# Reading a nanobody interface with a GIY-YIG domain protein

The target is a bacterial GIY-YIG domain-containing protein.

Target sequence: MNYVYILKCVDGTLYTGWTNNLEKRLKAHSSGKGAKYTRCRLPVELVYYEVYEDKISAMKREYEIKKLKRNEKLELIKK

Starting nanobody, numbered sequentially along the chain: EVQLVESGGGVVQPGGSLRLSCVASRIVNSFIILAWYRQTPGNQRDWLATIRIEGSTEYADSVKGRFTVSRDNAKNTVYLQMNSLRPEDTALYYCRDELLAYWGQGTLVTVSS

A model of the two together, with the target as the first chain:
Amino acid sequence: MNYVYILKCVDGTLYTGWTNNLEKRLKAHSSGKGAKYTRCRLPVELVYYEVYEDKISAMKREYEIKKLKRNEKLELIKK
Amino acid sequence: EVQLVESGGGVVQPGGSLRLSCVASRIVNSFIILAWYRQTPGNQRDWLATIRIEGSTEYADSVKGRFTVSRDNAKNTVYLQMNSLRPEDTALYYCRDELLAYWGQGTLVTVSS
Repeated sequence: MNYVYILKCVDGTLYTGWTNNLEKRLKAHSSGKGAKYTRCRLPVELVYYEVYEDKISAMKREYEIKKLKRNEKLELIKK
Repeated sequence: EVQLVESGGGVVQPGGSLRLSCVASRIVNSFIILAWYRQTPGNQRDWLATIRIEGSTEYADSVKGRFTVSRDNAKNTVYLQMNSLRPEDTALYYCRDELLAYWGQGTLVTVSS
């Protein structure tokens, strides 16, 4: 399984990622072993995820979400 | 908005069975970690069971052997099968997405003669 997710950082910014193990990845982010962007913005909160069987579909969706403006990401989270 | 909807509650006699369902209202393909809880008036919500997307399960000691959690990925639905029901199982039953910390509104189960 492949996961696309959005974290809300302490400064209110949004981080988009993909992973094949969301639980492990969330622990890594929260412990300061995640991405450079999130390490300086702890704590982080999971606010959205999508599940894909196919890795390519998940990576394509991550790219699409990263291109969204902030208000578009917020609309996605609220849906 | 993301919402979880529980269903299948009702009134049953002691020793009876019910099957509860939990579905998500948004376009999420599957639950990653879903748990069942229950609450009686004046008390905190008690954890009952957890099911993960890969199919592994955990149960509270109070319900082991009587309750079974399962999933139907085609329907994006998680079930709680409750057998050998007792009056003390009377409660409001909730499902929760354990990663997003989202709760459903609950479904009432009453076990009485």

Every structure and outcome here is a computed prediction of the interface, and none comes from an experiment.

## 1. Mutant R52Y

With the starting design as the reference, what does R52Y do in the binder's CDR2?

Prediction: The effect is strongly negative. In the reference, R52 forms a salt bridge with E23, on a helix of the target. The mutant cannot be placed on the target with confidence. Tyrosine has no positive charge to offer a carboxylate, so losing the ion pair is the likely cause, though the ring may also fit poorly.

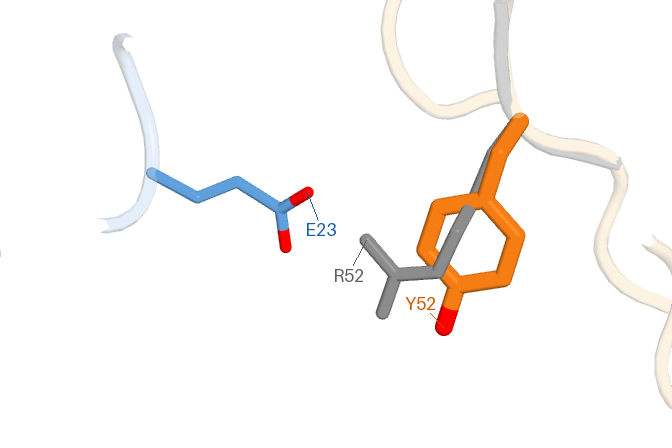
R52Y laid onto the reference pose near target E23, with the old side chain in gray, the new one in orange and target residues in blue. These views use one predicted model apiece and draw its polar contacts as dashes; the text goes by what most predictions agree on, which may be fewer bonds.

## 2. Mutant R26Q+F31W+I53D

How does the binder respond to R26Q+F31W in CDR1, together with I53D in CDR2?

Prediction: It is expected to bind worse. In the reference, R26 rests against target Y48 and K79, F31 grazes Y49, and I53 lies against M1. The mutant has no reliable pose. It removes a positive charge, enlarges a ring and puts an acid at a nonpolar contact all at once, so no single substitution can take the blame.

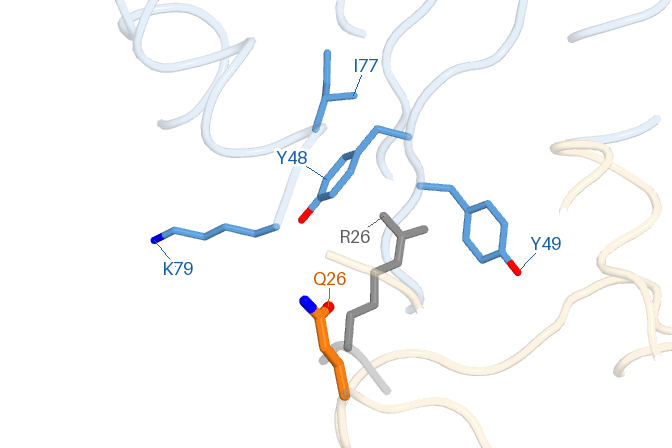
R26Q laid onto the reference pose, with target Y48, Y49, I77 and K79.

## 3. Mutant L100M

What follows from L100M, an exchange of hydrophobic residues in CDR3?

Prediction: Binding is modelled as much worse. L100 nestles against the target strand at L46, V47, Y48 and Y49, and with methionine no convincing complex emerges. Methionine is similar in size but unbranched and more flexible. This patch therefore seems to ask for leucine's shape as well as its nonpolar character.

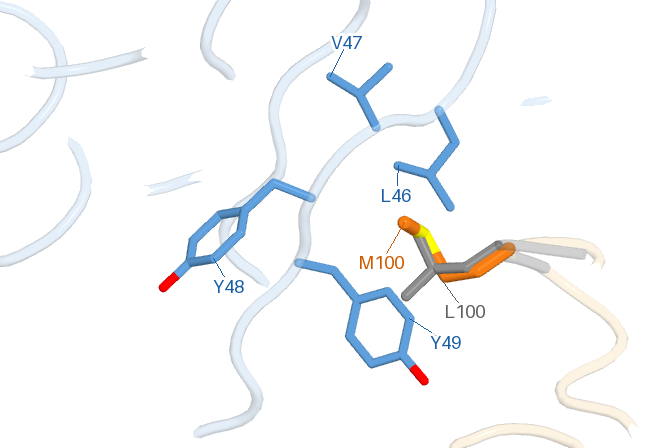
L100M beside target L46, V47, Y48 and Y49.

## 4. Mutant I32V

What happens when I32V takes one carbon from a CDR1 side chain?

Prediction: There is little change, and the reference stays. I32 sits among target Y3, L22, Y49 and V51. Valine keeps the contacts with the tyrosines but gives up L22 and V51. A compact, branched hydrophobe against the aromatic rings appears to do most of the job.

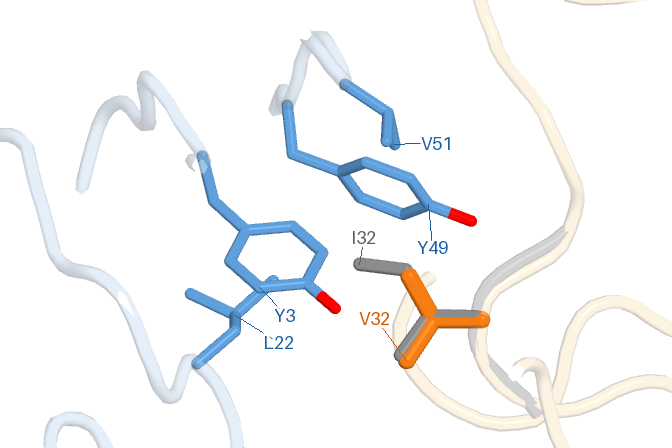
I32V with target Y3, L22, Y49 and V51.

## 5. Mutant I33N

Next door in CDR1, how does the polar substitution I33N fare?

Prediction: It is expected to hurt. I33 leans on target E23, whereas N33 hydrogen bonds to it, and binder L99 also comes into contact with E23. A new hydrogen bond is not automatically a gain, because both partners must give up bonds to water. Here it plausibly fails to repay the loss of isoleucine's nonpolar packing.

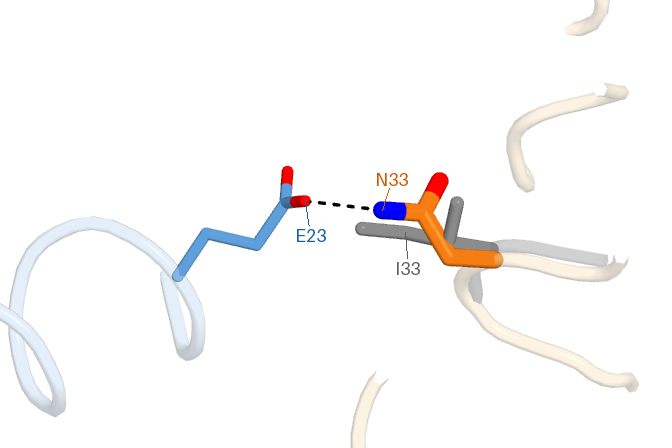
I33N next to target E23.

## 6. Mutant I32T+R52M+D97E

What comes of I32T+R52M+D97E, with one substitution in each CDR?

Prediction: The combined effect is strongly negative, and the mutant's position on the target is uncertain. Threonine brings a hydroxyl to the hydrophobic site of I32, and methionine cannot make the R52 salt bridge to target E23. Glutamate lengthens D97, which hydrogen bonds to and packs against target Y49. Losing the arginine echoes mutant 1, but these substitutions cannot be judged separately here.

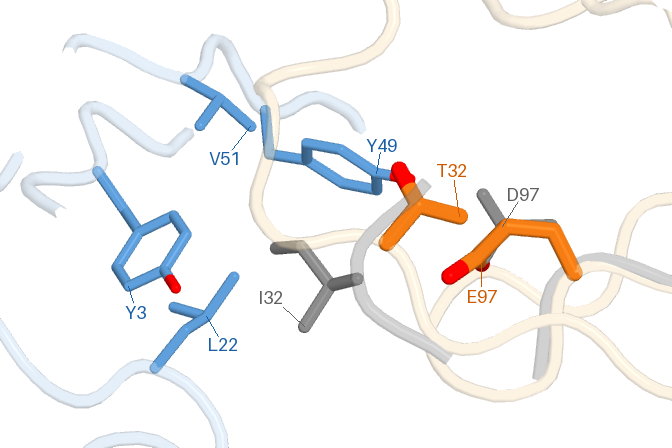
I32T and D97E laid onto the reference pose, with target Y3, L22, Y49 and V51.

## 7. Mutant I53F

What does an aromatic ring do in CDR2, as I53F?

Prediction: The mutant is expected to bind much worse. I53 touches M1 at the target's N terminus, and the phenylalanine version finds no dependable binding geometry. With aspartate also present in unfavorable mutant 2, a moderate aliphatic side chain may suit this spot best. The reference's contact with M1 does not by itself explain so large a drop.

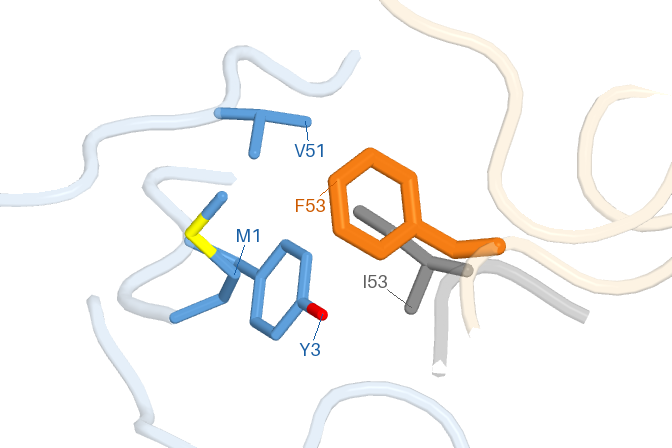
I53F with target M1, Y3 and V51.

## 8. Mutant L100H

Back in CDR3, what is the effect of L100H?

Prediction: It is expected to hurt badly. The leucine's packing along target L46 to Y49 gives way to an unresolved pose. Histidine is flat and polar while methionine is flexible and nonpolar, yet both fare poorly. What they have in common is the absence of leucine's branched shape, which supports the idea of a close fit.

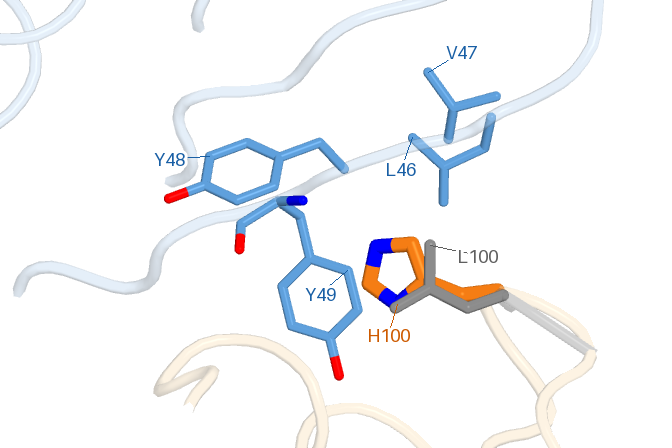
L100H laid onto the reference pose, with target L46, V47, Y48 and Y49.

## 9. Mutant L99E

How does a negative charge fare one position earlier in CDR3, with L99E?

Prediction: The effect is sharply negative. L99 makes a hydrophobic contact with L22 on the target helix, and the mutant has no trustworthy pose. Glutamate removes that nonpolar surface, which is probably costly in itself. Repulsion from nearby target E23 could add to the penalty.

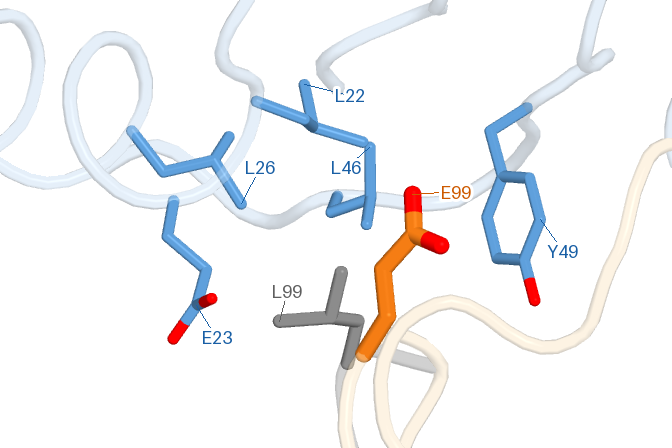
L99E laid onto the reference pose, with target L22, E23, L26, L46 and Y49.

## 10. Mutant D97N

What if D97N turns a CDR3 acid into its amide?

Prediction: The mutant is modelled to bind far worse. D97 hydrogen bonds to target Y49 and packs against it, while the asparagine version yields no credible complex. The side chains are nearly the same size, which points to the carboxylate as the important feature. A charged group is generally a stronger hydrogen bond acceptor than a neutral amide.

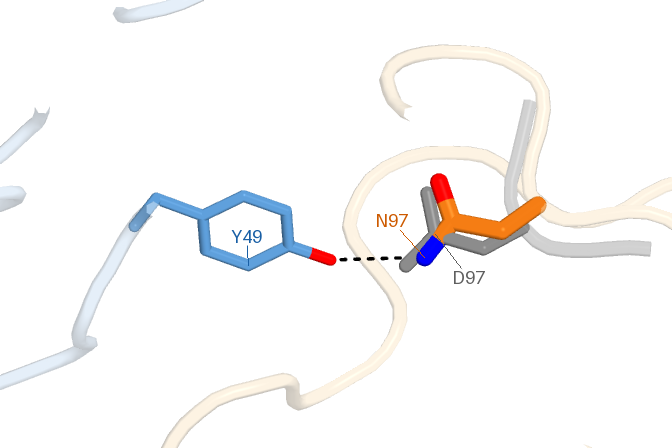
D97N beside target Y49.

## 11. Mutant N29G

What does N29G, which removes a CDR1 side chain, do to the design?

Prediction: The effect is positive, and this mutant becomes the reference. N29 has no consistent contact with the target, and G29 only brushes V51. The gains lie nearby: binder V28 forms a backbone-to-backbone hydrogen bond with target V51, and I32 gains a hydrogen bond to Y49 involving the backbone. Glycine allows backbone angles that other residues resist, so it probably lets the loop settle against the target strand.

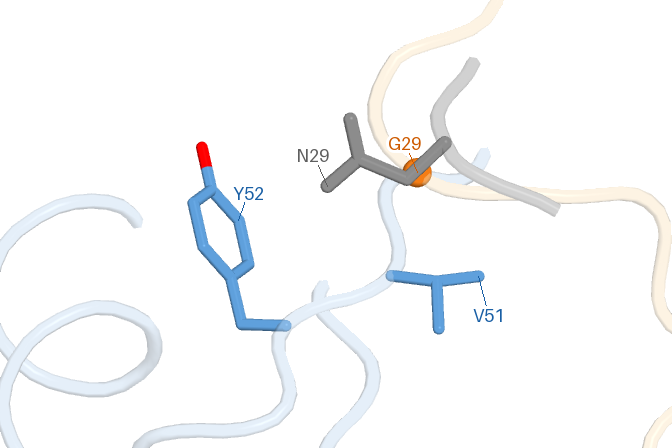
N29G with target V51 and Y52.

## 12. Mutant R26Q

On the reference carrying G29, what does R26Q do alone?

Prediction: It is expected to hurt. In this reference, R26 packs against K79, the target's last residue, and hydrogen bonds to its backbone. The shorter, neutral glutamine holds no lasting contact. Binder I53 picks up target Y3, apparently without making up the difference. The arginine seems useful when it engages the end of the target chain this closely.

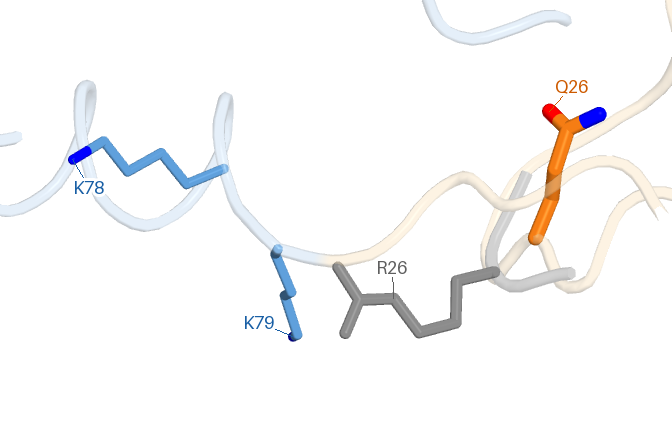
R26Q near target K78 and K79.

## 13. Mutant I32M

How does I32M, an unbranched side chain in CDR1, compare with the reference?

Prediction: Binding is expected to be much worse. M32 keeps target Y3 and L22, along with the packing and hydrogen bond at Y49, but loses V51. Elsewhere, binder I53 gains target V51 and L99 gains L22, while L100 loses Y48.

Valine also gave up V51 at little cost, so that loss is an unlikely explanation. More plausibly, the longer methionine shifts the neighboring loops and disturbs the sensitive fit of L100.

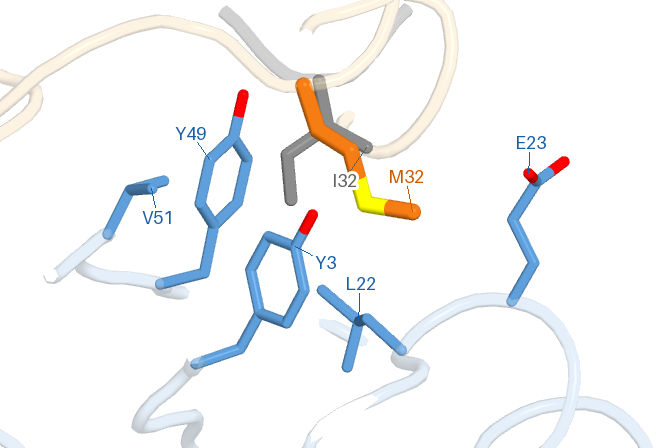
I32M with target Y3, L22, E23, Y49 and V51.

## 14. Mutant D97E

What happens when D97E alone lengthens the CDR3 acid?

Prediction: The mutant is expected to bind better, and it becomes the reference. Like aspartate, E97 hydrogen bonds to target Y49 and packs against it, so the contacts do not explain the gain. The extra methylene may let the carboxylate approach at a better angle. Together with D97N, this suggests that the charge needs to stay while the reach can grow. It also shows how an unfavorable combination such as mutant 6 can contain a substitution that is useful in another setting.

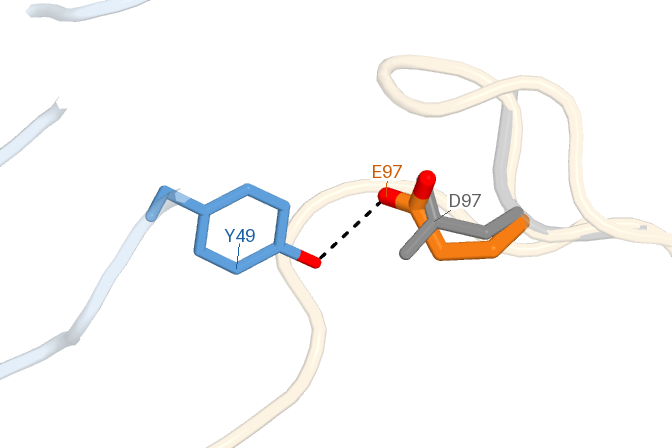
D97E beside target Y49.

## 15. Mutant R26Q

With both G29 and E97 in place, what does R26Q do?

Prediction: The effect is about neutral, and the reference is unchanged. R26 now only skims target K79, and Q26 has no persistent contact. In mutant 12 the same substitution removed a hydrogen bond, whereas here there seems to be little to lose. The value of a residue depends on the design around it.

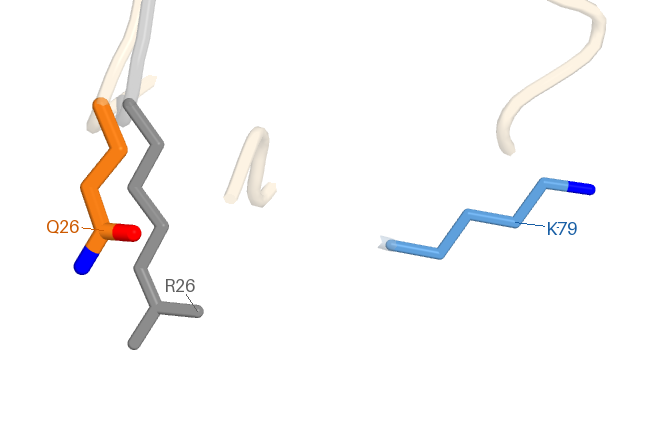
R26Q near target K79.

## 16. Mutant S30G

What does another CDR1 glycine contribute, through S30G?

Prediction: It makes no clear difference and is not carried forward. Serine and glycine both touch target Y49 and V51 only lightly, although binder I32 loses its contact with V51 in the mutant. The serine hydroxyl appears dispensable. Unlike N29G, this substitution brings no new backbone hydrogen bonds.

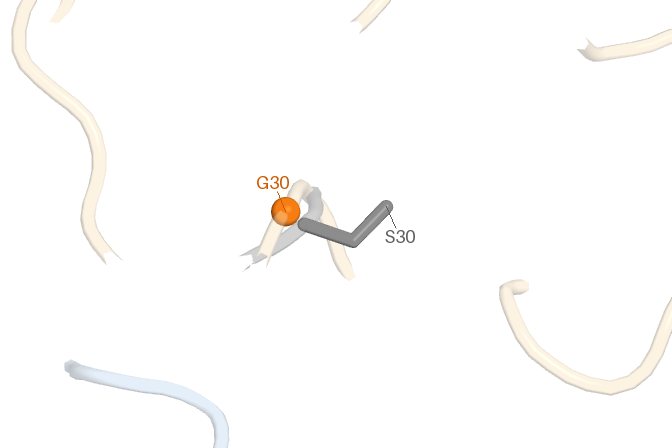
S30G, with no target residue close enough to be drawn.

## 17. Mutant L99G

And what does glycine do in CDR3, as L99G?

Prediction: The effect is strongly negative. In the current reference, L99 lies against target L46 and Y49, and without its side chain the binder has no well-defined pose. Both glutamate and glycine do badly here, suggesting a need for hydrophobic bulk that goes beyond avoiding a charge. Glycine may also loosen the loop that holds E97 and L100.

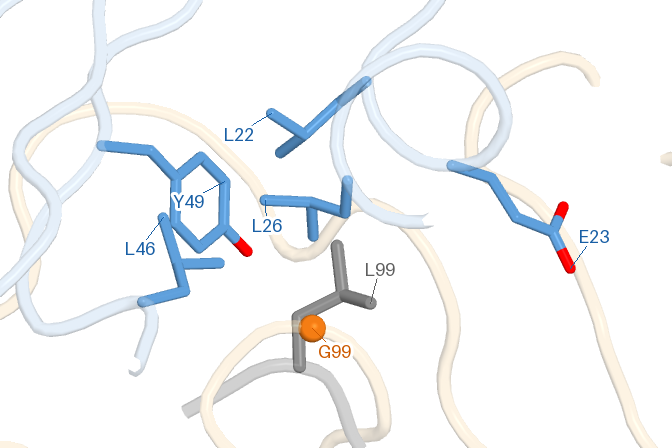
L99G with target L22, E23, L26, L46 and Y49.

## 18. Mutant R26Q+S30G+A101R

What results from R26Q+S30G in CDR1, combined with A101R in CDR3?

Prediction: The combination is expected to help, and it becomes the reference. Position 26 still just grazes target K79, and position 30 stays in light contact with Y49 and V51. Neither alanine nor arginine at 101 holds a regular contact. The visible gain is that binder I53 now packs against target V51.

R26Q and S30G were each about neutral alone, which makes A101R a tempting explanation. It is never tested alone, however, so the credit belongs to the combination, and the contacts leave the mechanism unclear.

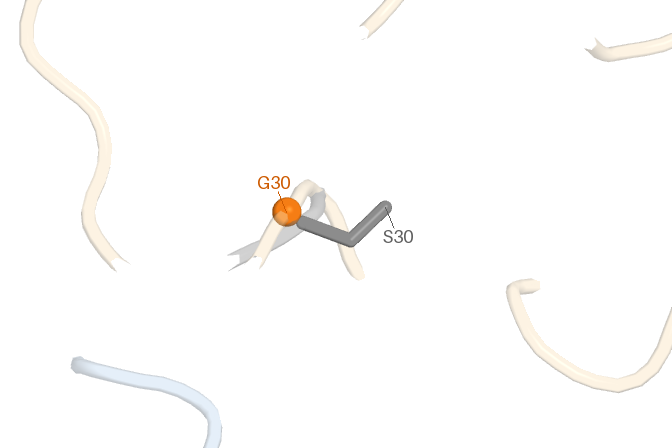
S30G within the combined mutant, with no target residue near enough to be shown.

## The resulting design

The best design overall is mutant 18, which carries R26Q+N29G+S30G+D97E+A101R. It is predicted to bind far better than the starting nanobody, and its interface is modelled with confidence.

Final sequence: EVQLVESGGGVVQPGGSLRLSCVASQIVGGFIILAWYRQTPGNQRDWLATIRIEGSTEYADSVKGRFTVSRDNAKNTVYLQMNSLRPEDTALYYCREELLRYWGQGTLVTVSS

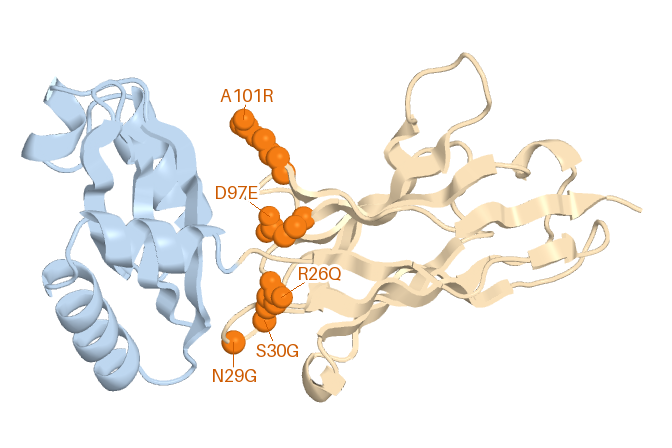
The whole final complex, with the target in pale blue, the binder in pale orange and the side chains that differ from the start as orange spheres.

## What does this target want from a binder?

The predictions favor a binder that lies along the target strand from L46 to V51, centered on Y49. Binder L100 covers L46 to Y49, and leucine is preferred there to methionine or histidine. Position 97 favors an acid that hydrogen bonds to Y49, with glutamate ahead of aspartate. Position 32 favors a compact, branched hydrophobe, isoleucine or valine, against target Y3 and Y49. Leucine is also favored at 99, although it is not among the main contacts of the final design.

At the target helix, the predictions favor R52 for its salt bridge to E23, with nonpolar I33 packed against the same residue. Isoleucine is preferred at binder position 53, where it ends up against target V51.

Backbone contacts complete the modelled interface. Glycine at 29 appears to let binder V28 pair with target V51 and pack against E50, while binder E1 makes backbone hydrogen bonds with target K78 and K79. Positions 26 and 30 tolerate the tested substitutions once G29 and E97 are present.

The predictions argue against removing the charge at 52 or 97, stripping the hydrophobic side chain from 99, and placing asparagine at 33 or phenylalanine at 53. They also warn against treating hydrophobic residues as interchangeable, since methionine is strongly disfavored at both 32 and 100.